# Interface substitutions in a nanobody against the endoribonuclease YbeY

## The target and its site

The target is endoribonuclease YbeY from a member of the Clostridiaceae, possibly one domain of the full protein. YbeY is a conserved bacterial enzyme linked to the maturation of ribosomal RNA.

Target sequence: MNFIEIENRQNKLDLKNEHLDLIKKTIETVLEYEKFNNPCEVNVIITDNEEIREINRQFRGIDKETDVLSFPQLEYDEGYEEEGEIEIGIEDINPESGCVVLGDMVLSLEKALEQSNEYGHSFEREIAFLVVHSMLHLLGYDHENEEDKKIMRYKEEEILNKIGLPR

The binder is a nanobody, a single antibody domain that contacts its target mainly through three loops, CDR1 to CDR3. Residues in both chains are numbered sequentially along the sequences shown.

Starting binder sequence: DVQLQESGGGLVQAGGSLRLSCAASGSLSRFNVLGWWRQAPGKEREFVARIINGKSTELADSVKGRFTISIDSAENTLALQMNRLKPEDTAVYYCFALGRRAYWGQGTQVTVSS

Co-folded model of the target and the binder:
């Protein structure tokens, strides 16, 4: 059983129960899609543009708003891509829950709304997209080159289709 | 690294059938997506069929009702059954697997004569 903790730190936009359910469903759908069979712990911080800008500056040295920040806890060896397996050590497990700690995601609900309007799709789809994107980062995906970007984008769209939120 | 090998291509008359097979150097069960793409001369590679996590199947509209995709777990092969073939199905057919990386086979030629 996964442990998904959602903390709402913002009051600019209404975060409905349907949004909380969507976030949890999306996280579980990513784990299922990636065949990550360990019980996982994920912390989700819902914030606004002002706070995420400060977090971005503090931890990344970038004084700009962003839509989502990902803080992976797992370390991925360079040989990982050949077998697609991750080595889970005792240090990766929360002894209280027995869950593998994947890490934290920080999502600006304001930026999600702004981007949904800019891109012309629902607020719910944008929330789900950012959650998928962040989860793939927590699971060791990267988009530093064009091939990696294509792989992430492909998986993002497949997962969103499975959730019923296609492009 | 993962290697994919297609077989079963060839020449067939319109209305006929072919069965393509794809073998992998490792277990197919580890991939998120297994599928077939095709490329006709002078055209871009296009989607034909895929299986997502061994459960969900999708087919391109142009092949629905004629093609069937499946996994043979005992043989560790991905198959594409192609029925009622048309000249428009003439192409090189590529096996595709997506896990942490994307893998493509070398391709097998399917030629449908009128």
């Amino acid at each position: 059983m996964n442990f998904i903790e959602i903390e709402n730190r913002q009051n600019k936009l209404d975060l409905k129960n349907e949004h909380l359910d969507l976030i949890k469903k999306t996280i579980e759908t990513v784990l299922e899609y990636e065949k990550f069979n360990n019980p996982c712990e994920v912390n989700v911080i819902i914030t606004d543009n002002e706070e995420i800008r400060e977090i971005n500056r503090q931890f990344r040295g970038i004084d700009k708003e962003t839509d989502v920040l990902s803080f992976p806890q797992l370390e991925y060896d360079e040989g990982y891509e050949e077998e697609g397996e991750i080595e889970i050590g005792i240090e990766d497990i929360n002894p209280e829950s027995g869950c593998v700690v994947l890490g934290d995601m920080v999502l600006s609900l304001e930026k999600a709304l702004e981007q949904s309007n800019e891109y012309g799709h629902s607020f719910e789809r944008e929330i789900a997209f950012l959650v998928v994107h962040s989860m793939l980062h927590l699971l060791g995906y990267d988009h530093e080159n064009e091939e990696d970007k294509k792989i992430m984008r492909y998986k993002e769209e497949e997962i969103l289709n499975k959730i019923g939120l296609p492009r | 690294d993962v290697q994919l090998q297609e077989s079963g291509g060839g020449l067939v008359q319109a209305g006929g059938s072919l069965r393509l097979s794809c073998a992998a150097s490792g277990s197919l069960s580890r991939f998120n997506v297994l599928g077939w793409w095709r490329q006709a001369p002078g055209k871009e590679r296009e989607f034909v069929a895929r299986i997502i996590n061994g459960k969900s199947t999708e087919l391109a509209d142009s092949v629905k009702g004629r093609f069937t995709i499946s996994i043979d777990s005992a043989e560790n092969t991905l198959a594409l059954q192609m029925n009622r073939l048309k000249p428009e199905d003439t192409a090189v057919y590529y096996c595709f697997a997506l896990g942490r990386r994307a893998y493509w086979g070398q391709g097998t030629q399917v030629t449908v004569s009128s």

The site on the target is largely helical and strongly charged. Acidic residues E32, E34, E81 to E83, E147, D148 and E158 share it with the lysines K35, K155 and K162, while Y33, Y80, Y141, Y154 and I151 offer aromatic and greasy surface. In the starting design, CDR1 and CDR2 sit over Y33, K35, Y154 and E158, and CDR3 reaches I151, K155, Y141 and the acidic patch. Structures and binding outcomes alike are computational inferences here, not observations. Each mutant is compared with the working design, the best one so far.

## CDR1 and CDR2 over Y33, K35 and Y154

The first mutant combines S29A in CDR1 with N53R in CDR2. With both in place, the binder is predicted to underperform the working design, which stays unchanged. Before the change, the backbone of S29 hydrogen-bonds to target K35, while the side chain of N53 hydrogen-bonds to the backbone of Y33 and lies against K35. The model does not place either new side chain reliably. A plausible reason for the loss is that R53 brings positive charge close to K35, though the pair is not separated here.

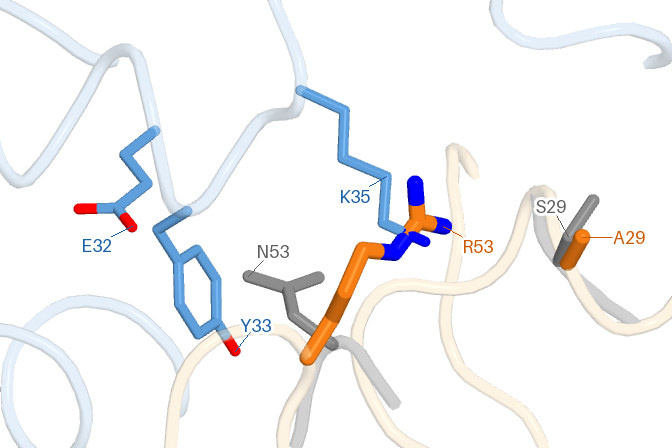
Close-up of S29A and N53R laid onto the earlier design's pose, with old side chains in gray, new ones in orange and target residues E32, Y33 and K35 in blue. These views use one predicted model apiece and draw its polar contacts as dashes; a bond that most other predictions lack is treated as absent in the text.

The next mutant carries R50H in CDR2 and A102L in CDR3. With these substitutions, the binder is predicted to hold the target less firmly, and they are dropped. R50 hydrogen-bonds to target Y154, whereas A102 only grazes I151. Neither replacement has a dependable position in the model. Histidine is shorter than arginine and usually uncharged, so it may be a poorer partner for this polar spot, but A102L could also contribute.

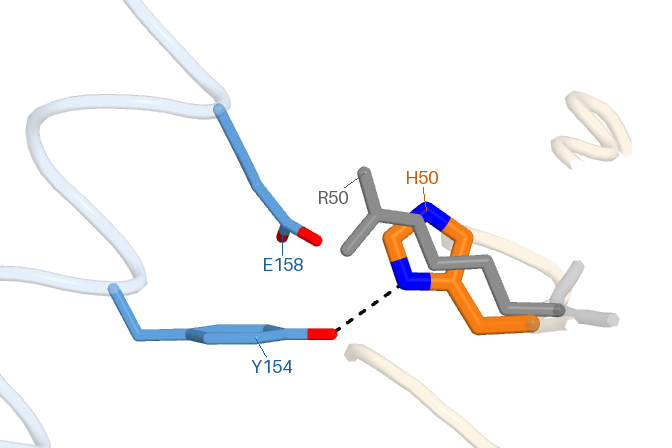
Close-up of R50H, with target residues Y154 and E158.

R30K and N32G both fall in CDR1. Of this mutant and the working design, the predicted better binder of the target is the working design. R30 makes only slight contact with K35 and E83, but N32 is busy: its side chain hydrogen-bonds to the backbone of Y33 and to K155, and it packs against Y33. The modelled positions of K30 and G32 are uncertain. Glycine has no side chain with which to make those contacts, which probably accounts for much of the loss, although R30K is not tested separately.

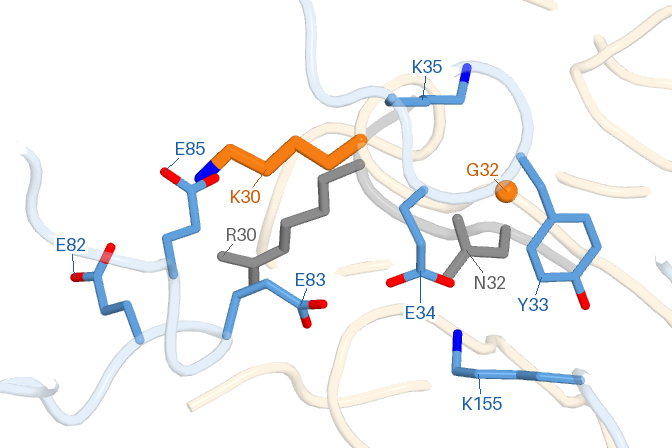
Close-up of R30K and N32G, with target residues including Y33, K35, E83 and K155.

## CDR2 along the Y154 to K162 stretch

S56D is a single substitution in CDR2. With it in place, the binder is predicted to outbind the working design, so D56 is carried forward. S56 has no steady contact with the target, while D56 forms a salt bridge with K162. The likely reason is simple: a negative side chain now faces a lysine that previously had no partner at this position.

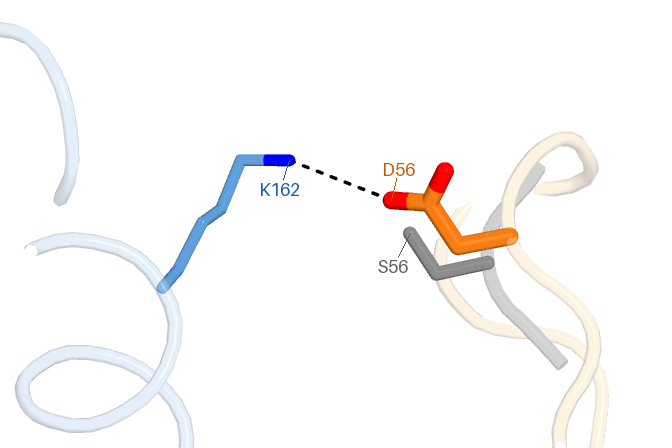
Close-up of S56D, with target residue K162.

R50Y returns to position 50, this time alone. With this substitution, the binder is predicted to hold the target far less firmly, and R50 is kept. In the working design, R50 hydrogen-bonds to Y154 and forms a salt bridge with E158. Y50 has no trustworthy placement, so its own contacts cannot be read. Tyrosine cannot supply the positive charge that pairs with E158, which is the probable cause and also fits the weaker result seen with histidine.

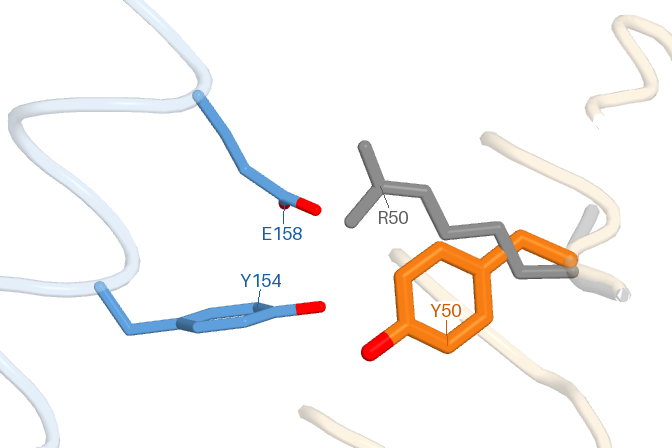
Close-up of R50Y laid onto the earlier design's pose, with target residues Y154 and E158.

## CDR3 and its neighbors

The next mutant joins I52N in CDR2 to R100Y in CDR3. Of the two designs, the better binder by a wide predicted margin is the working design. I52 only brushes Y33 and E158. R100 does far more: it packs against Y80, E81, E83 and Y141, its side chain hydrogen-bonds to the backbone of L139 and G140, and its own backbone bonds to E83. Both new side chains are poorly resolved. Losing a long, positive side chain beside acidic residues may explain most of the drop, but the pairing leaves the share of I52N unknown.

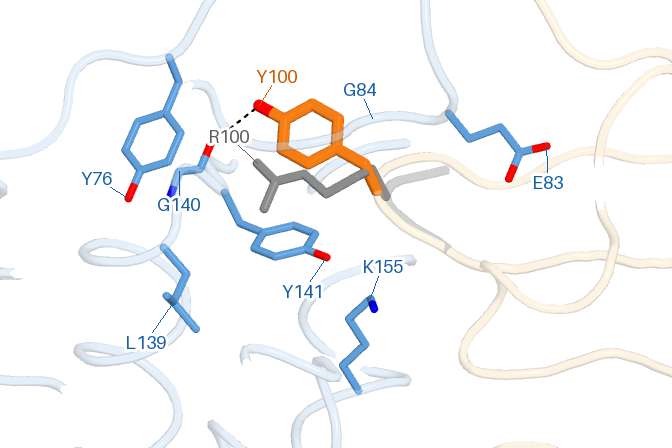
Close-up of R100Y, with target residues including E83, L139, G140 and Y141.

L98K and R101E change two CDR3 positions together. With both in place, the binder is predicted to underperform the working design by a large margin, and neither is kept. L98 packs on I151, Y154 and K155, and the backbone of R101 hydrogen-bonds to E83. The model gives no clear position for K98 or E101. Lysine at 98 places a charge where a greasy side chain had been, close to K155, and this is a reasonable suspect. The effect of R101E cannot be told apart from it.

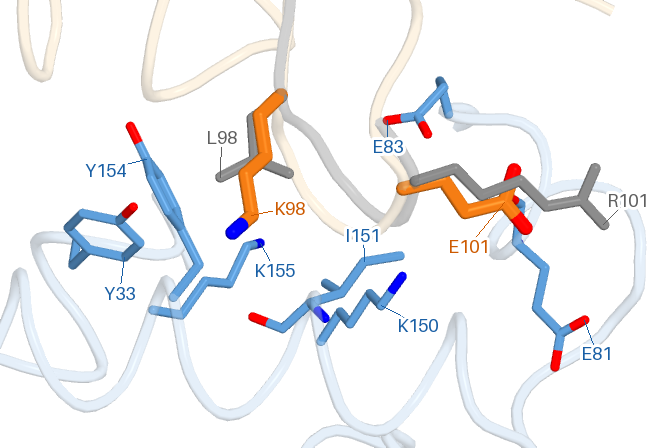
Close-up of L98K and R101E laid onto the earlier design's pose, with target residues including E83, I151, Y154 and K155.

## CDR1 between Y33 and Y154

V33S in CDR1 is paired with E58D in CDR2. With these substitutions, the binder is predicted to hold the target far more firmly, and both are carried forward. V33 only skims Y33, Y154 and E158, whereas S33 hydrogen-bonds to E158. E58 has no steady contact, and D58 barely reaches N161. Elsewhere, W37 now packs on Y154, R50 packs on E158, and N53 bonds to the backbone of E32, while V2, F31 and R30 give up contacts with E83. A small polar residue probably suits the carboxylate of E158 better than valine does, but the gain belongs to the pair.

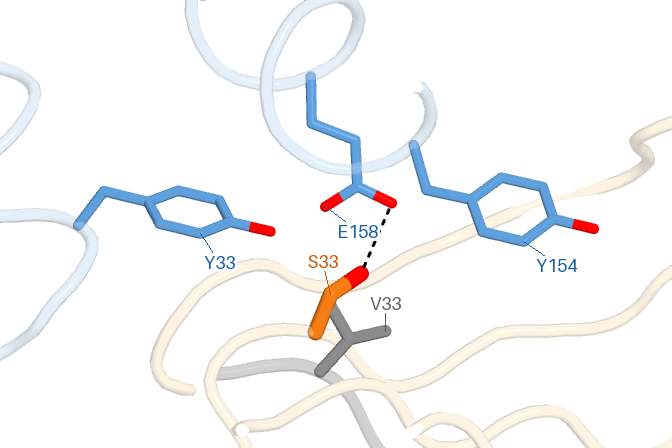
Close-up of V33S, with target residues Y33, Y154 and E158.

N32H tests the neighboring position alone. Of this mutant and the working design, the predicted better binder is the working design, by a large margin. N32 bonds to the backbone of Y33 and to K155, and packs on Y33. H32 keeps the Y33 packing and the K155 bond, and adds a hydrogen bond to E34 and packing on E34 and K35, but it loses the bond to the Y33 backbone. That lost bond may matter more than the added contacts, a reading that also fits the glycine result.

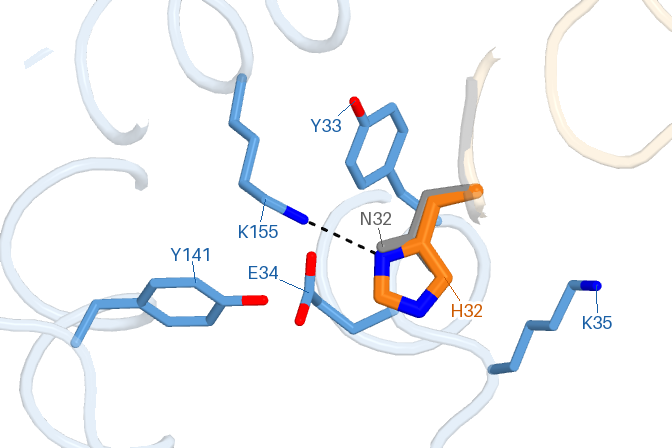
Close-up of N32H, with target residues including Y33, E34, K35 and K155.

## The E32 to K35 edge

S29W in CDR1 and N53Y in CDR2 both add aromatic bulk. With the two in place, the binder is predicted to underperform the working design, which is retained. W29 keeps the backbone hydrogen bond to K35. Y53 keeps the side-chain bonds to the backbone of E32 and Y33, and packs on both residues as well as K35. F31 even gains a backbone bond to K35. The listed contacts therefore do not explain the loss; strain from fitting two large side chains is possible but unproven.

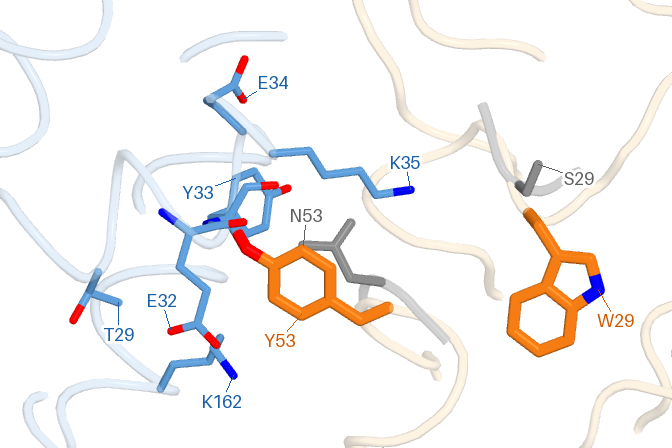
Close-up of S29W and N53Y, with target residues including E32, Y33 and K35.

S33T in CDR1 comes with N53T in CDR2. With these substitutions, the binder is predicted to hold the target far less firmly, so S33 and N53 remain. T33 keeps the hydrogen bond to E158 and adds packing on it, but T53 only grazes E32, Y33, K35 and K162, losing the bonds N53 makes to the backbone of E32 and Y33. R30, F31 and I52 pick up contacts, while W37 comes away from Y154. Threonine's shorter polar reach at 53 is a likely contributor, with S33T not excluded.

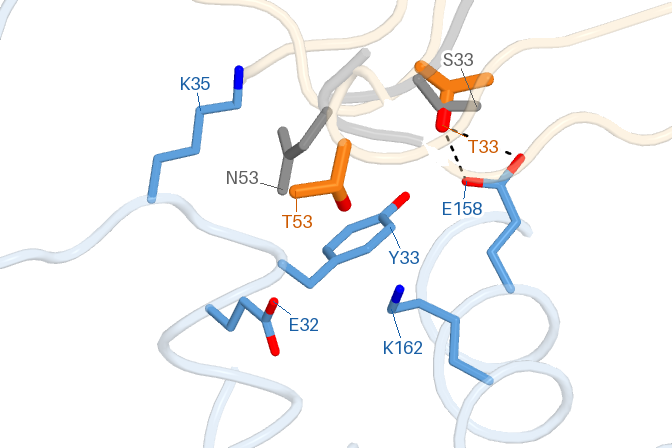
Close-up of S33T and N53T, with target residues including E32, Y33, K35 and E158.

## The K155 and E158 face

L98V and G99N revisit CDR3. Of the two designs, the predicted better binder of the target is the working design. L98 packs on Y154 and K155; V98 reaches only Y154. Residue 99 keeps its backbone hydrogen bond to K155 whether it is glycine or asparagine. N32, S33 and I52 gain contacts, but W37 loses its packing on Y154 and N53 its bond to the E32 backbone. Valine's smaller greasy surface probably contributes, though G99N may share the cost.

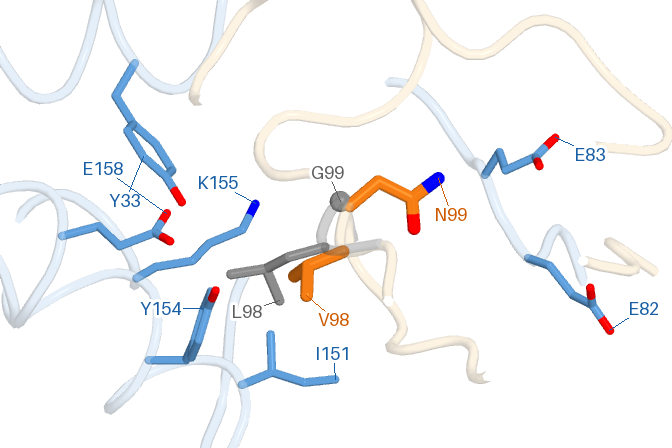
Close-up of L98V and G99N, with target residues including Y154, K155 and E158.

S33K changes position 33 on its own. With it in place, the binder is predicted to underperform the working design by far, and S33 stays. S33 hydrogen-bonds to E158, but the model cannot settle where K33 goes. Lysine could in principle pair with an acid, so charge alone does not explain the result; its much greater length may simply not fit this position.

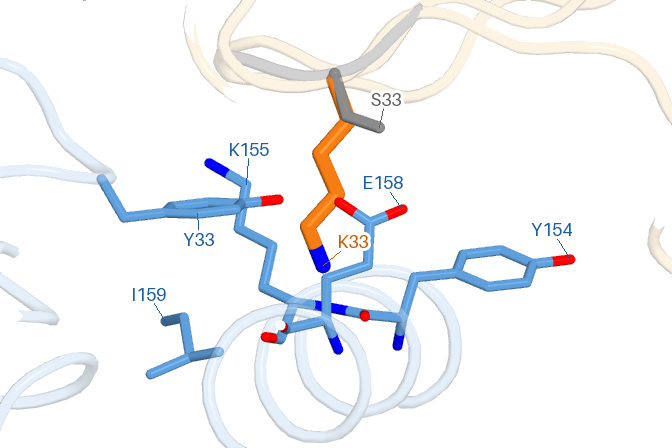
Close-up of S33K laid onto the earlier design's pose, with target residues including Y154, K155 and E158.

## CDR1 and the acidic patch

S29Y places a single aromatic residue in CDR1. With it, the binder is predicted to hold the target about as firmly as before, so the working design is left alone. The backbone hydrogen bond to K35 is present with serine and with tyrosine. Since the backbone makes this contact, the side chain probably matters little here.

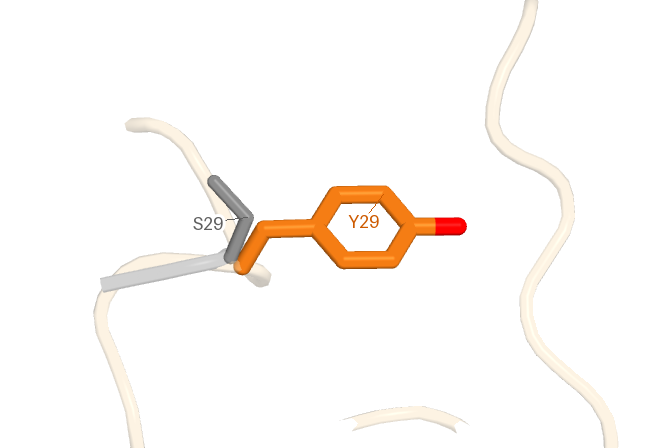
Close-up of S29Y, with no target residue close enough to be drawn.

R30S in CDR1 is combined with R101D in CDR3. Of the two designs, the better predicted binder is neither, and the working design is kept. R30 bonds to the backbone of E82, while S30 has no steady contact. R101 packs on E81 and forms a salt bridge with D148; D101 barely touches I151. R100 gains a bond to the backbone of G84 but loses its contacts with Y80. Such losses would suggest a weaker binder, so the contacts do not account for the near tie.

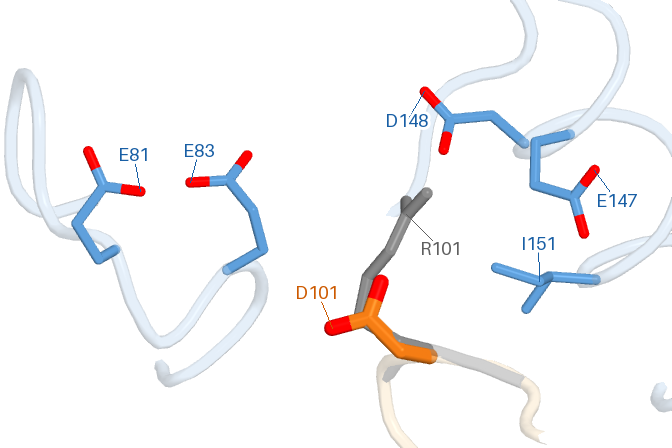
Close-up of R101D, with target residues including E81, D148 and I151.

## What this target wants from a binder

The overall best design is the start with S56D, V33S and E58D, and it is predicted to bind far better than the start.

Final binder sequence: DVQLQESGGGLVQAGGSLRLSCAASGSLSRFNSLGWWRQAPGKEREFVARIINGKDTDLADSVKGRFTISIDSAENTLALQMNRLKPEDTAVYYCFALGRRAYWGQGTQVTVSS

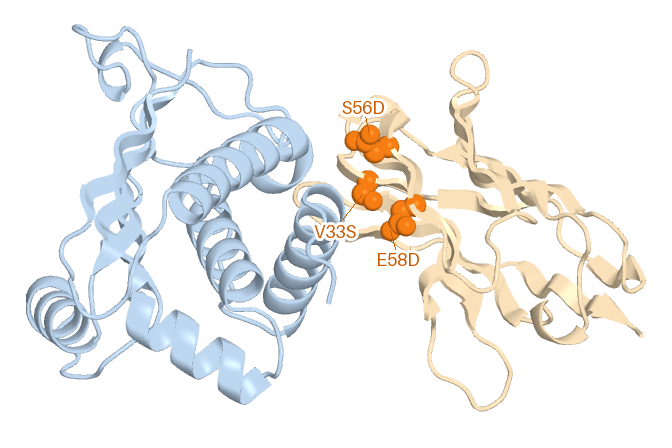
The whole final complex, with the target in pale blue, the binder in pale orange and the side chains that differ from the start as orange spheres.

The predictions favor a binder that matches this charged site residue by residue. Position 50 wants the positive charge of arginine opposite E158; tyrosine there is best avoided, and histidine probably is too, though it was tried only alongside another change. Position 56 wants an acid facing K162. Position 33 seems to want a small polar side chain beside E158: lysine is clearly disfavored, while the cases for serine over valine and against threonine rest on paired changes.

Position 32 favors asparagine, which bonds to both the Y33 backbone and K155. Asparagine also looks best at 53, although arginine, tyrosine and threonine were each tried only alongside another change. Position 98 appears to want a full-sized greasy residue against Y154 and K155, and R100 seems worth keeping among Y80, E81 and Y141, again on paired evidence.

Other positions are more forgiving. At 29 the backbone makes the contact, and tyrosine does as well as serine. The salt bridge from R101 to D148 looks helpful on paper, yet losing it together with R30's bond costs nothing clear. What to avoid, then, is added bulk or misplaced charge at the close-fitting positions, and the assumption that more contacts always mean stronger predicted binding.